# Designing a nanobody against a bacterial cupin

Our target is a bacterial cupin domain-containing protein.

Here is its sequence: MADARVAPDNTPSMDLRGIPFQPTRHHGVAIHFYYSDRERGHAAVMIKMAPGSSYPRHRHKGAEELLILQGGYRDELGEHRAGEFVRYEDGSTHHPVALPGEDCVFFAIAQEGIELL

And here is the nanobody we start from: QVQLQESGGGLVQAGGSLRLSCAASERIDHFYDMGWFRQGPGKEREFAAAIDLINDSTYYADSVKGRFTISRDNDKNTVYLQMNSLKPDDTAVYYCAASDAPYSKGISRRSNYNYWGQGTQVTVSS

Here is the predicted structure of the unmutated complex.
């Protein structure tokens, strides 16, 4: 995250207030589906994680690609913050935990779903 | 500790109908997919029907399309399988299944589901 030297008029802004997030079974985690093919496991989603919340450890089926729009999370690969694109390869696993501060919001495309561990 | 309990199985004549119920021990809107698999004598457990609990889209094996209908009642935490025009080949133990994973592995795949009921026997006589 750039410090306050970034000019306000040139700073990208994201208005996330209109996204119709629905709560999930996992405390602090909400999701909105833009696209879902339940037969193939292909999905495009926006996910919101409250600070400190986590999603269960899981394995990716096919690639999952995501762009962090707000806040961030930590997993076994390190910390990931707004502006970062992350690609998880088929078969990779992780256990993401949202960083402190603001909600972590990211857009993701999953190719063949995930397997909870 | 999610529990799924099937009911409504039994003996029925060919051409008849049955309605199966699957009651969950917690709110079904906590899951993303629920469905029914069946296992006939000497066969592998195979997909029959499923419902996407977010948008109510329904999915059916080719062998049951047009005869089976899956539905849900959130107030009763229950998913139903209405089975019409039953055939002897429909004889099987029917298992209810649920997934709490937001990304599907494939709604017709057994590996998509991590909660299973004990099964209820459906027998269709000729």
């Amino acid at each position: 995250m750039a410090d306050a030297r970034v000019a306000p008029d040139n700073t990208p802004s994201m208005d996330l207030r209109g996204i119709p997030f629905q709560p999930t079974r996992h405390h602090g985690v909400a999701i909105h589906f833009y696209y879902s093919d339940r037969e193939r496991g292909h999905a495009a989603v926006m996910i919101k994680m409250a600070p400190g919340s986590s999603y269960p450890r899981h394995r990716h089926k096919g690639a999952e690609e995501l762009l962090i729009l707000q806040g961030g999370y930590r997993d076994e690969l390190g910390e990931h913050r707004a502006g970062e694109f992350v690609r998880y390869e088929d078969g990779s696993t992780h256990h993401p935990v949202a960083l402190p501060g603001e909600d972590c919001v990211f857009f993701a495309i999953a190719q063949e779903g995930i397997e909870l561990l | 500790q999610v529990q799924l309990q099937e009911s409504g199985g039994g003996l029925v004549q060919a051409g008849g109908s049955l309605r199966l119920s699957c009651a969950a021990s917690e709110r079904i809107d906590h899951f993303y997919d629920m469905g029914w698999f069946r296992q006939g004598p000497g066969k592998e457990r195979e997909f029959a029907a499923a419902i996407d609990l977010i948008n109510d889209s329904t999915y059916y094996a080719d062998s049951v399309k047009g005869r089976f209908t899956i539905s849900r009642d959130n107030d009763k935490n229950t998913v139903y399988l209405q089975m019409n025009s039953l055939k002897p080949d429909d004889t099987a133990v029917y298992y209810c299944a649920a997934s709490d994973a937001p990304y599907s592995k494939g709604i017709s795949r057994r590996s998509n589901y991590n909660y299973w009921g004990q099964g209820t026997q459906v027998t269709v006589s000729s």

Every structure and every effect on binding that follows is computed, not measured.

## 1. p.Ile107Pro/p.Tyr115Arg

In the p.Ile107Pro/p.Tyr115Arg mutant, predicted recognition of the target is poorer than in the running best, our starting design. In the binder's CDR3, Ile107 rests against target Arg38 and shares a backbone hydrogen bond with it, while Tyr115 only grazes target Arg25. The mutant cannot be placed reliably. Proline lacks an amide hydrogen and may disturb that backbone pairing, but we cannot separate the two substitutions.

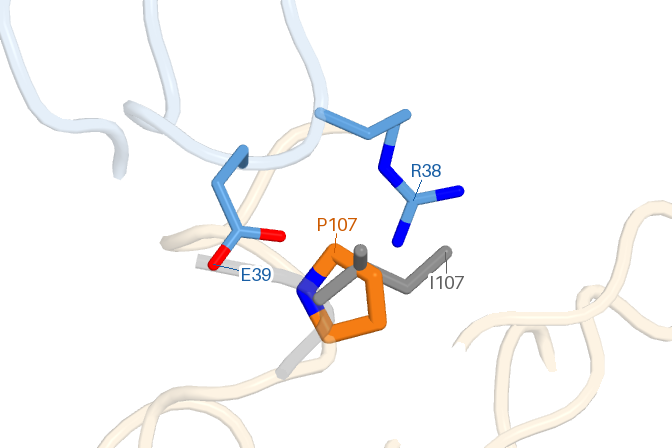
Here is p.Ile107Pro, with the old side chain gray, the new one orange, and target Arg38 and Glu39 blue. The close-ups each come from a single predicted structure, whose polar contacts are dashed; the text follows the consensus of the predictions, so the two can differ.

## 2. p.Tyr59Trp

For p.Tyr59Trp, the computed call is no real difference, so we keep tyrosine. This CDR2 residue brushes target Arg38 and Glu39, and tryptophan brushes only Glu39. Meanwhile, a backbone hydrogen bond to Arg38 passes from binder Pro102 to Tyr32. The larger ring apparently finds little to do at this edge of the interface.

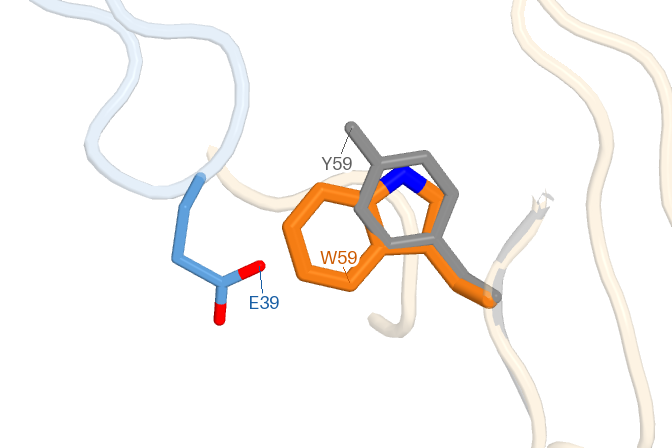
We see p.Tyr59Trp beside target Glu39, with the old binder laid onto the new pose.

## 3. p.Tyr59Gln

The prediction is that p.Tyr59Gln may render the binder more potent at binding the target than the running best. Glutamine itself hardly reaches target Glu39. Elsewhere, binder Tyr103 gains packing against target Ile31 and Phe33, while target Arg38 loses its packing with binder Asp52 and its hydrogen bond to binder Pro102. Perhaps a smaller, polar side chain helps indirectly, by letting CDR3 settle differently. We carry Gln59 forward.

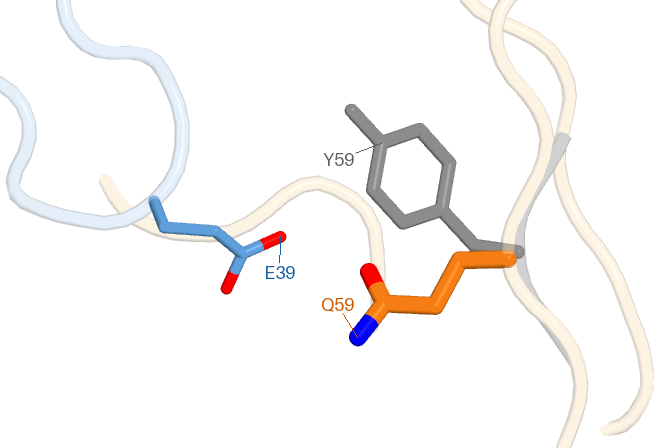
This is p.Tyr59Gln near target Glu39, with the old binder superimposed on the new pose.

## 4. p.Tyr32Lys/p.Ala101Lys

The modelled interaction made by p.Tyr32Lys/p.Ala101Lys loses a great deal of strength against the running best. Binder Tyr32, in CDR1, lightly touches target Thr24, Ile31, Phe33 and Arg38, and binder Ala101 sits against target Leu116. With both lysines, no dependable pose emerges. Positive charges plausibly fit badly among hydrophobic side chains and an arginine, though either substitution could be responsible.

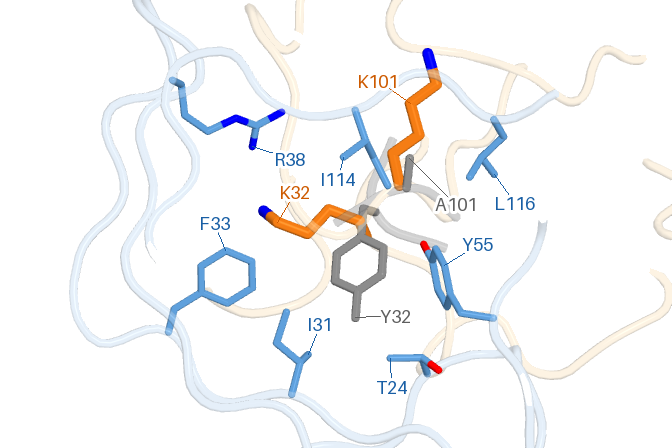
Here p.Tyr32Lys/p.Ala101Lys appears with target residues including Ile31, Phe33, Arg38 and Leu116.

## 5. p.Tyr103Trp/p.Ser111Lys

In the p.Tyr103Trp/p.Ser111Lys mutant, recognition is predicted to be poorer than in the running best. Consider how much binder Tyr103 does: it nestles among target Ile31, Phe33, Ala43, Val45, Glu64, Ala110, Gly113 and Ile114, hydrogen bonding to Glu64 and pairing backbones with Ile114. Binder Ser111 merely skims target Glu115. Tryptophan may be too bulky for that pocket, but the new pose is uncertain and the lysine may contribute.

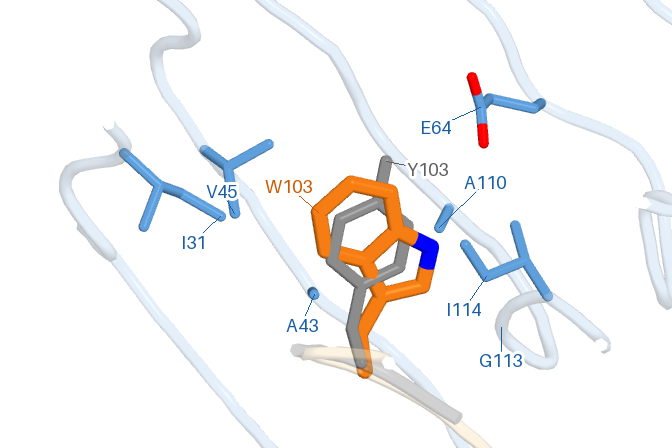
We see p.Tyr103Trp amid target residues including Ala43, Val45, Glu64 and Ile114.

## 6. p.Tyr103Thr/p.Tyr115Asn

For p.Tyr103Thr/p.Tyr115Asn, the predicted call is far worse. In the running best, Tyr103 fills the pocket and Tyr115 hydrogen bonds to target Arg25. Both replacements are much shorter, so they might leave the pocket empty and the arginine out of reach. Without a trustworthy pose, that remains an inference.

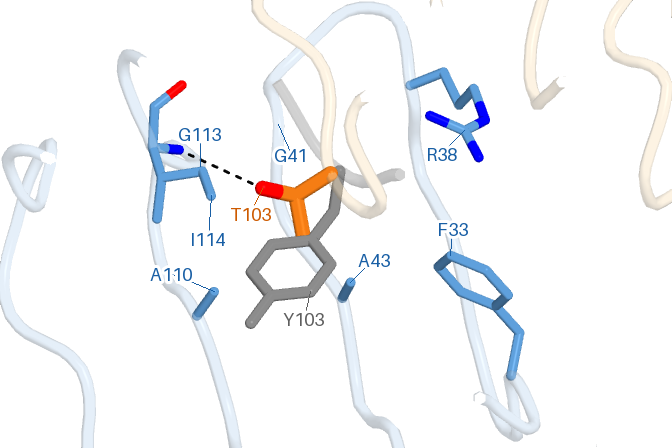
This view shows p.Tyr103Thr with target residues including Phe33, Ala43, Ala110 and Ile114.

## 7. p.Asp52Thr/p.Gly106Thr

By prediction, p.Asp52Thr/p.Gly106Thr may leave the binder less potent at binding than the running best. Both original residues hold target Arg38: Asp52 in CDR2 through a salt bridge, and Gly106 in CDR3 through a backbone hydrogen bond. The mutant finds no convincing placement. The cost could come from the lost charge, from a branched residue where the loop needs glycine, or from both.

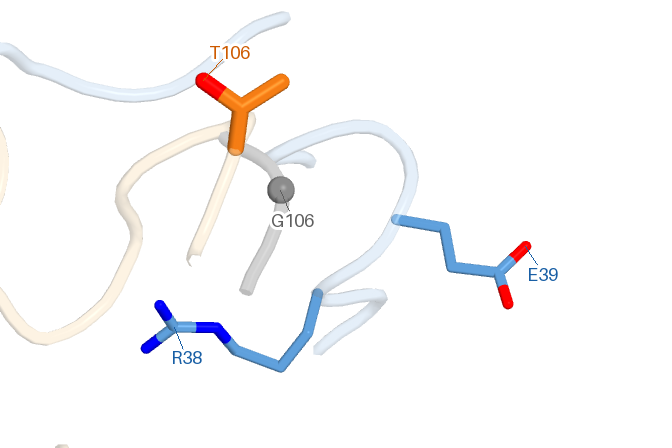
Here is p.Gly106Thr next to target Arg38 and Glu39.

## 8. p.Gly106Leu

The computed interaction made by p.Gly106Leu weakens sharply against the running best. Now the glycine changes alone, so we can assign the effect. Its backbone bonds to that of target Arg38, and with leucine the complex is no longer modelled with confidence. Glycine probably permits a close approach or a loop shape that a side chain makes costly.

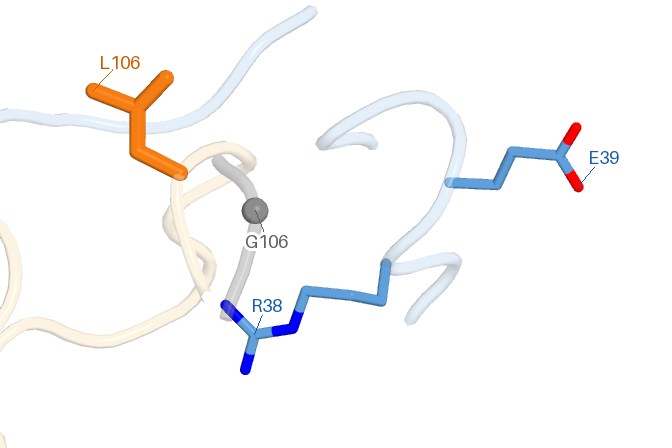
We see p.Gly106Leu alongside target Arg38 and Glu39.

## 9. p.Pro102Leu

In the p.Pro102Leu mutant, predicted recognition is about equal to that of the running best. Binder Pro102, in CDR3, lies against target Ile31, Phe33 and Tyr55. Leucine keeps Ile31 and Tyr55, trades Phe33 for Thr24, and adds a hydrogen bond from its backbone to Tyr55. This patch seems to accept either nonpolar residue, and proline stays.

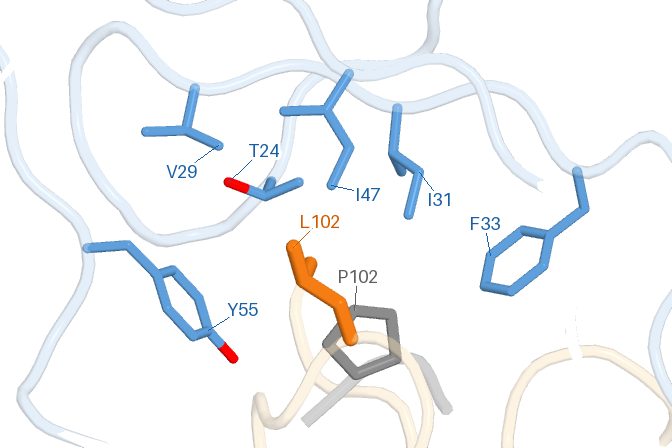
This is p.Pro102Leu among target residues including Thr24, Ile31, Phe33 and Tyr55.

## 10. p.Asp52Leu/p.Tyr103Gln

For p.Asp52Leu/p.Tyr103Gln, the modelled call is far worse than the running best. Leucine cannot reproduce the salt bridge from binder Asp52 to target Arg38, and glutamine offers a flexible polar chain to the largely hydrophobic pocket around binder Tyr103. I suspect the missing ring, but paired substitutions and an unresolved pose cannot establish that.

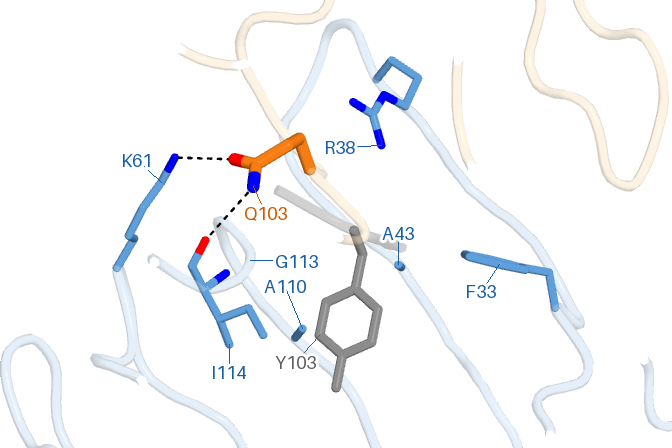
Here p.Tyr103Gln appears with target residues including Phe33, Ala43, Ala110 and Ile114.

## 11. p.Asp52Ser/p.Ser104Pro

As computed, p.Asp52Ser/p.Ser104Pro may make the binder more potent at binding than the running best. Binder Ser52 gives up the salt bridge but packs against target Arg38. In CDR3, Ser104 scarcely met the target, whereas Pro104 presses on target Arg38 and Gly41. Binder Asp33 and Ile54 also close around Arg38, and binder Asn55 bonds to the backbone of target Ser36, although binder Phe31, Ala101 and Pro102 lose some packing.

Proline may steady the loop while serine makes room around the arginine. Whichever matters more, the salt bridge is dispensable in this combination, and we keep both substitutions.

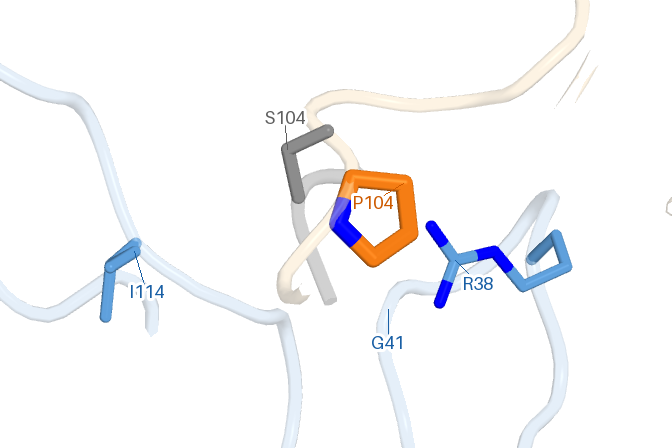
We see p.Ser104Pro with target Arg38, Gly41 and Ile114.

## 12. p.Tyr32Ser/p.Tyr103Arg

The predicted interaction made by p.Tyr32Ser/p.Tyr103Arg loses much of the strength of the running best. There, binder Tyr32 leans on target Phe33 and Arg38, while binder Tyr103 hydrogen bonds to target Glu64 and contacts Ile114. You might expect arginine to pair with that glutamate, but no reliable pose appears. Removing two rings and burying a charge probably costs more than such pairing could return.

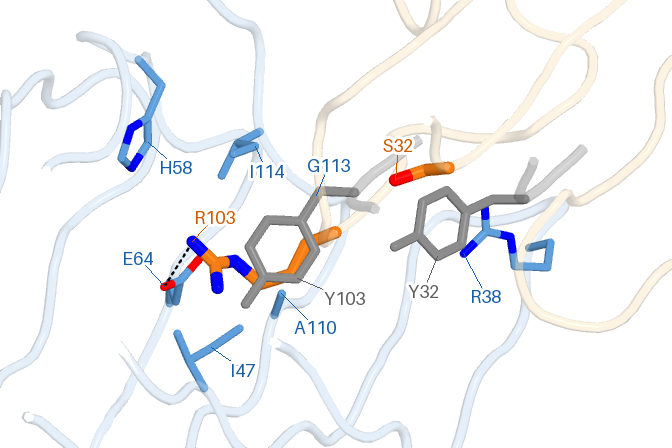
This view shows p.Tyr32Ser/p.Tyr103Arg with target residues including Arg38, Glu64 and Ile114.

## 13. p.Ile54Met

In the p.Ile54Met mutant, modelled recognition is poorer than in the running best. Either side chain at this CDR2 position packs against target Phe33 and Arg38, so the direct contacts don't explain the result. Next door, however, binder Asn55 loses its hydrogen bond to the backbone of target Ser36. Branched isoleucine may position the loop better than flexible methionine does.

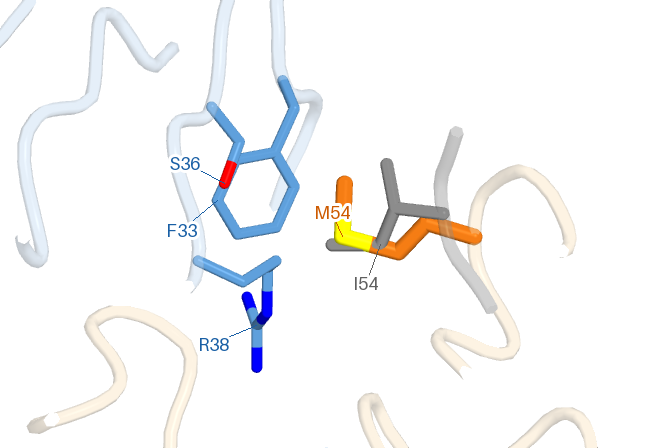
Here is p.Ile54Met beside target Phe33, Ser36 and Arg38.

## 14. p.Tyr32Phe/p.Pro102Ile

For p.Tyr32Phe/p.Pro102Ile, the computed call is better, and the pair joins the running best. Without its hydroxyl, binder residue 32 keeps target Phe33 and exchanges Arg38 for Thr24 and Ile31. Binder residue 102 shifts from target Thr24 to Ile31, Tyr55 and Ile114, retaining its backbone bond to Arg38. Binder Phe31 and Tyr103 gain packing too.

Fuller hydrophobic contact seems to outweigh the losses: binder Asp100's salt bridge to target Arg25, and binder Ile107's backbone bonds to target Arg38 and Glu39. We cannot credit either substitution alone.

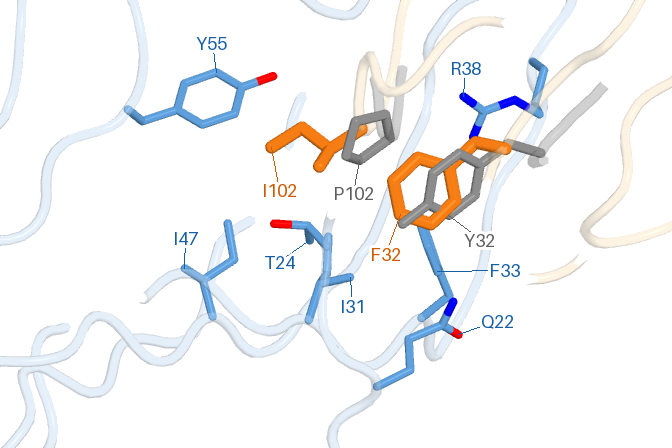
We see p.Tyr32Phe/p.Pro102Ile among target residues including Thr24, Ile31, Phe33 and Tyr55.

## 15. p.Phe31Trp/p.Gly106Tyr

The prediction is that p.Phe31Trp/p.Gly106Tyr may render the binder far less potent at binding than the running best. Binder residue 31 still lies against target Arg25. Binder Tyr106 keeps glycine's backbone bonds to target Arg38 and Glu39, even adding packing on Glu39.

Elsewhere, binder His30, Asp100 and Ala101 gain contacts, while Ile54, Asn55 and Ile102 let go of target Arg38, Ser36 and Ile114, respectively. These trades don't readily explain so large a drop, though strain from replacing glycine would fit the earlier mutants.

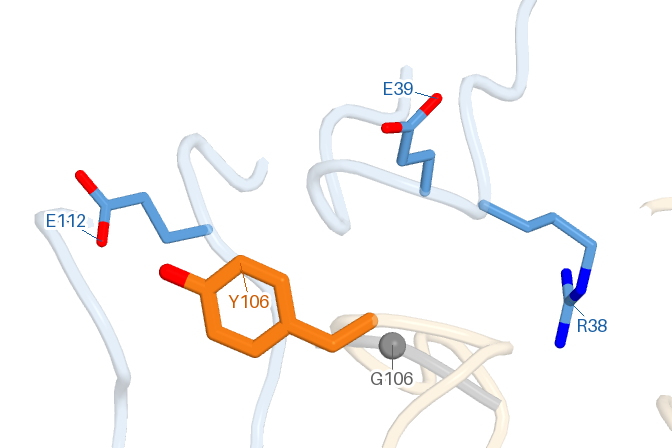
This is p.Gly106Tyr with target Arg38, Glu39 and Glu112.

## 16. p.Asp100Trp

The interaction made by p.Asp100Trp is expected to lose a great deal of strength against the running best. Binder Asp100, in CDR3, tucks against target Arg25 and His26, and with tryptophan we get no credible pose. Even without a salt bridge, a small acidic residue probably suits this basic corner better than a bulky ring.

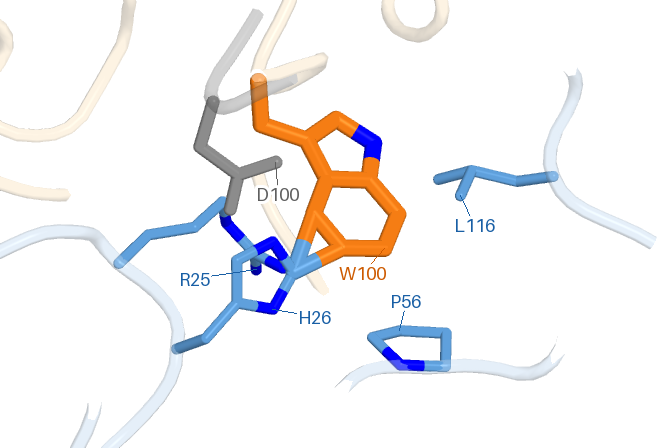
Here p.Asp100Trp appears with target Arg25, His26, Pro56 and Leu116.

## 17. p.Ile28Thr/p.His30Phe

In the p.Ile28Thr/p.His30Phe mutant, predicted recognition improves over the running best. In CDR1, residue 28 makes no lasting target contact before or after. His30 only grazes target Arg25, whereas Phe30 lies against both Thr24 and Arg25. Binder Asp29 and Lys105 gain packing on target Pro23 and Arg40, respectively.

Target Arg25 regains its salt bridge with binder Asp100 but loses binder Glu26 and Phe31 as partners, and binder Tyr103 leaves target Ile31. The contacts point toward phenylalanine, although threonine could act through loop shape. We keep both.

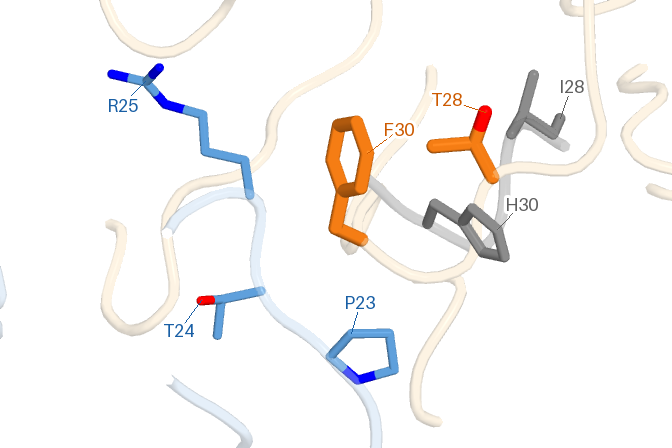
We see p.Ile28Thr/p.His30Phe with target Pro23, Thr24 and Arg25.

## What this target wants from a binder

Our best design overall carries p.Ile28Thr/p.His30Phe/p.Tyr32Phe/p.Asp52Ser/p.Tyr59Gln/p.Pro102Ile/p.Ser104Pro. It is predicted to bind far better than the start, with a confidently modelled interface.

Here is its sequence: QVQLQESGGGLVQAGGSLRLSCAASERTDFFFDMGWFRQGPGKEREFAAAISLINDSTQYADSVKGRFTISRDNDKNTVYLQMNSLKPDDTAVYYCAASDAIYPKGISRRSNYNYWGQGTQVTVSS

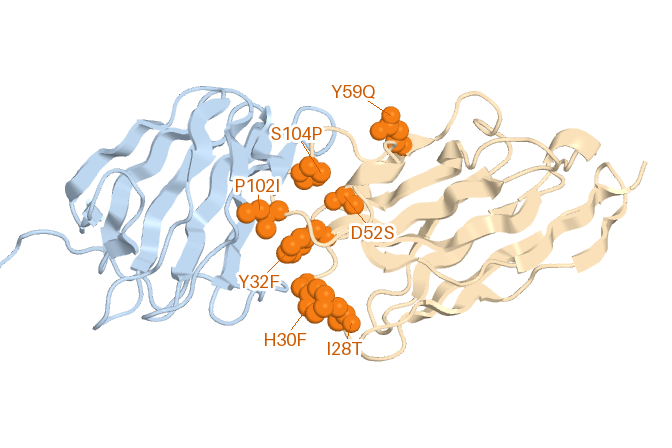
This is the whole final complex, with the target pale blue, the binder pale orange, and side chains that differ from the start as orange spheres.

So what do the predictions favor? First, they favor a hydrophobic center. Binder Tyr103 occupies the pocket formed by target Ala43, Val45, Ala110, Gly113 and Ile114. Every mutant replacing it fares worse, though each carries a second substitution. Beside it, the binder's aromatic Phe32 and aliphatic Ile102 together cover target Ile31, Phe33 and Tyr55.

Second, they favor a close fit around target Arg38. The binder supplies a negative charge from Asp33, packing from Ile54, Pro104 and Ile107, and backbone hydrogen bonds from Ala101, Ile102 and Gly106. Small Ser52 works in company with Pro104, and at peripheral position 59, glutamine does better than either aromatic residue.

Third, they favor a ring and an acid at target Arg25, here binder Phe30 and Asp100.

As for what to avoid in the binder, the predictions argue against replacing Gly106, putting a bulky ring at 100, or using methionine at 54. With the caution that paired substitutions require, they also argue against giving up Tyr103 or bringing charged or small polar side chains into the hydrophobic center.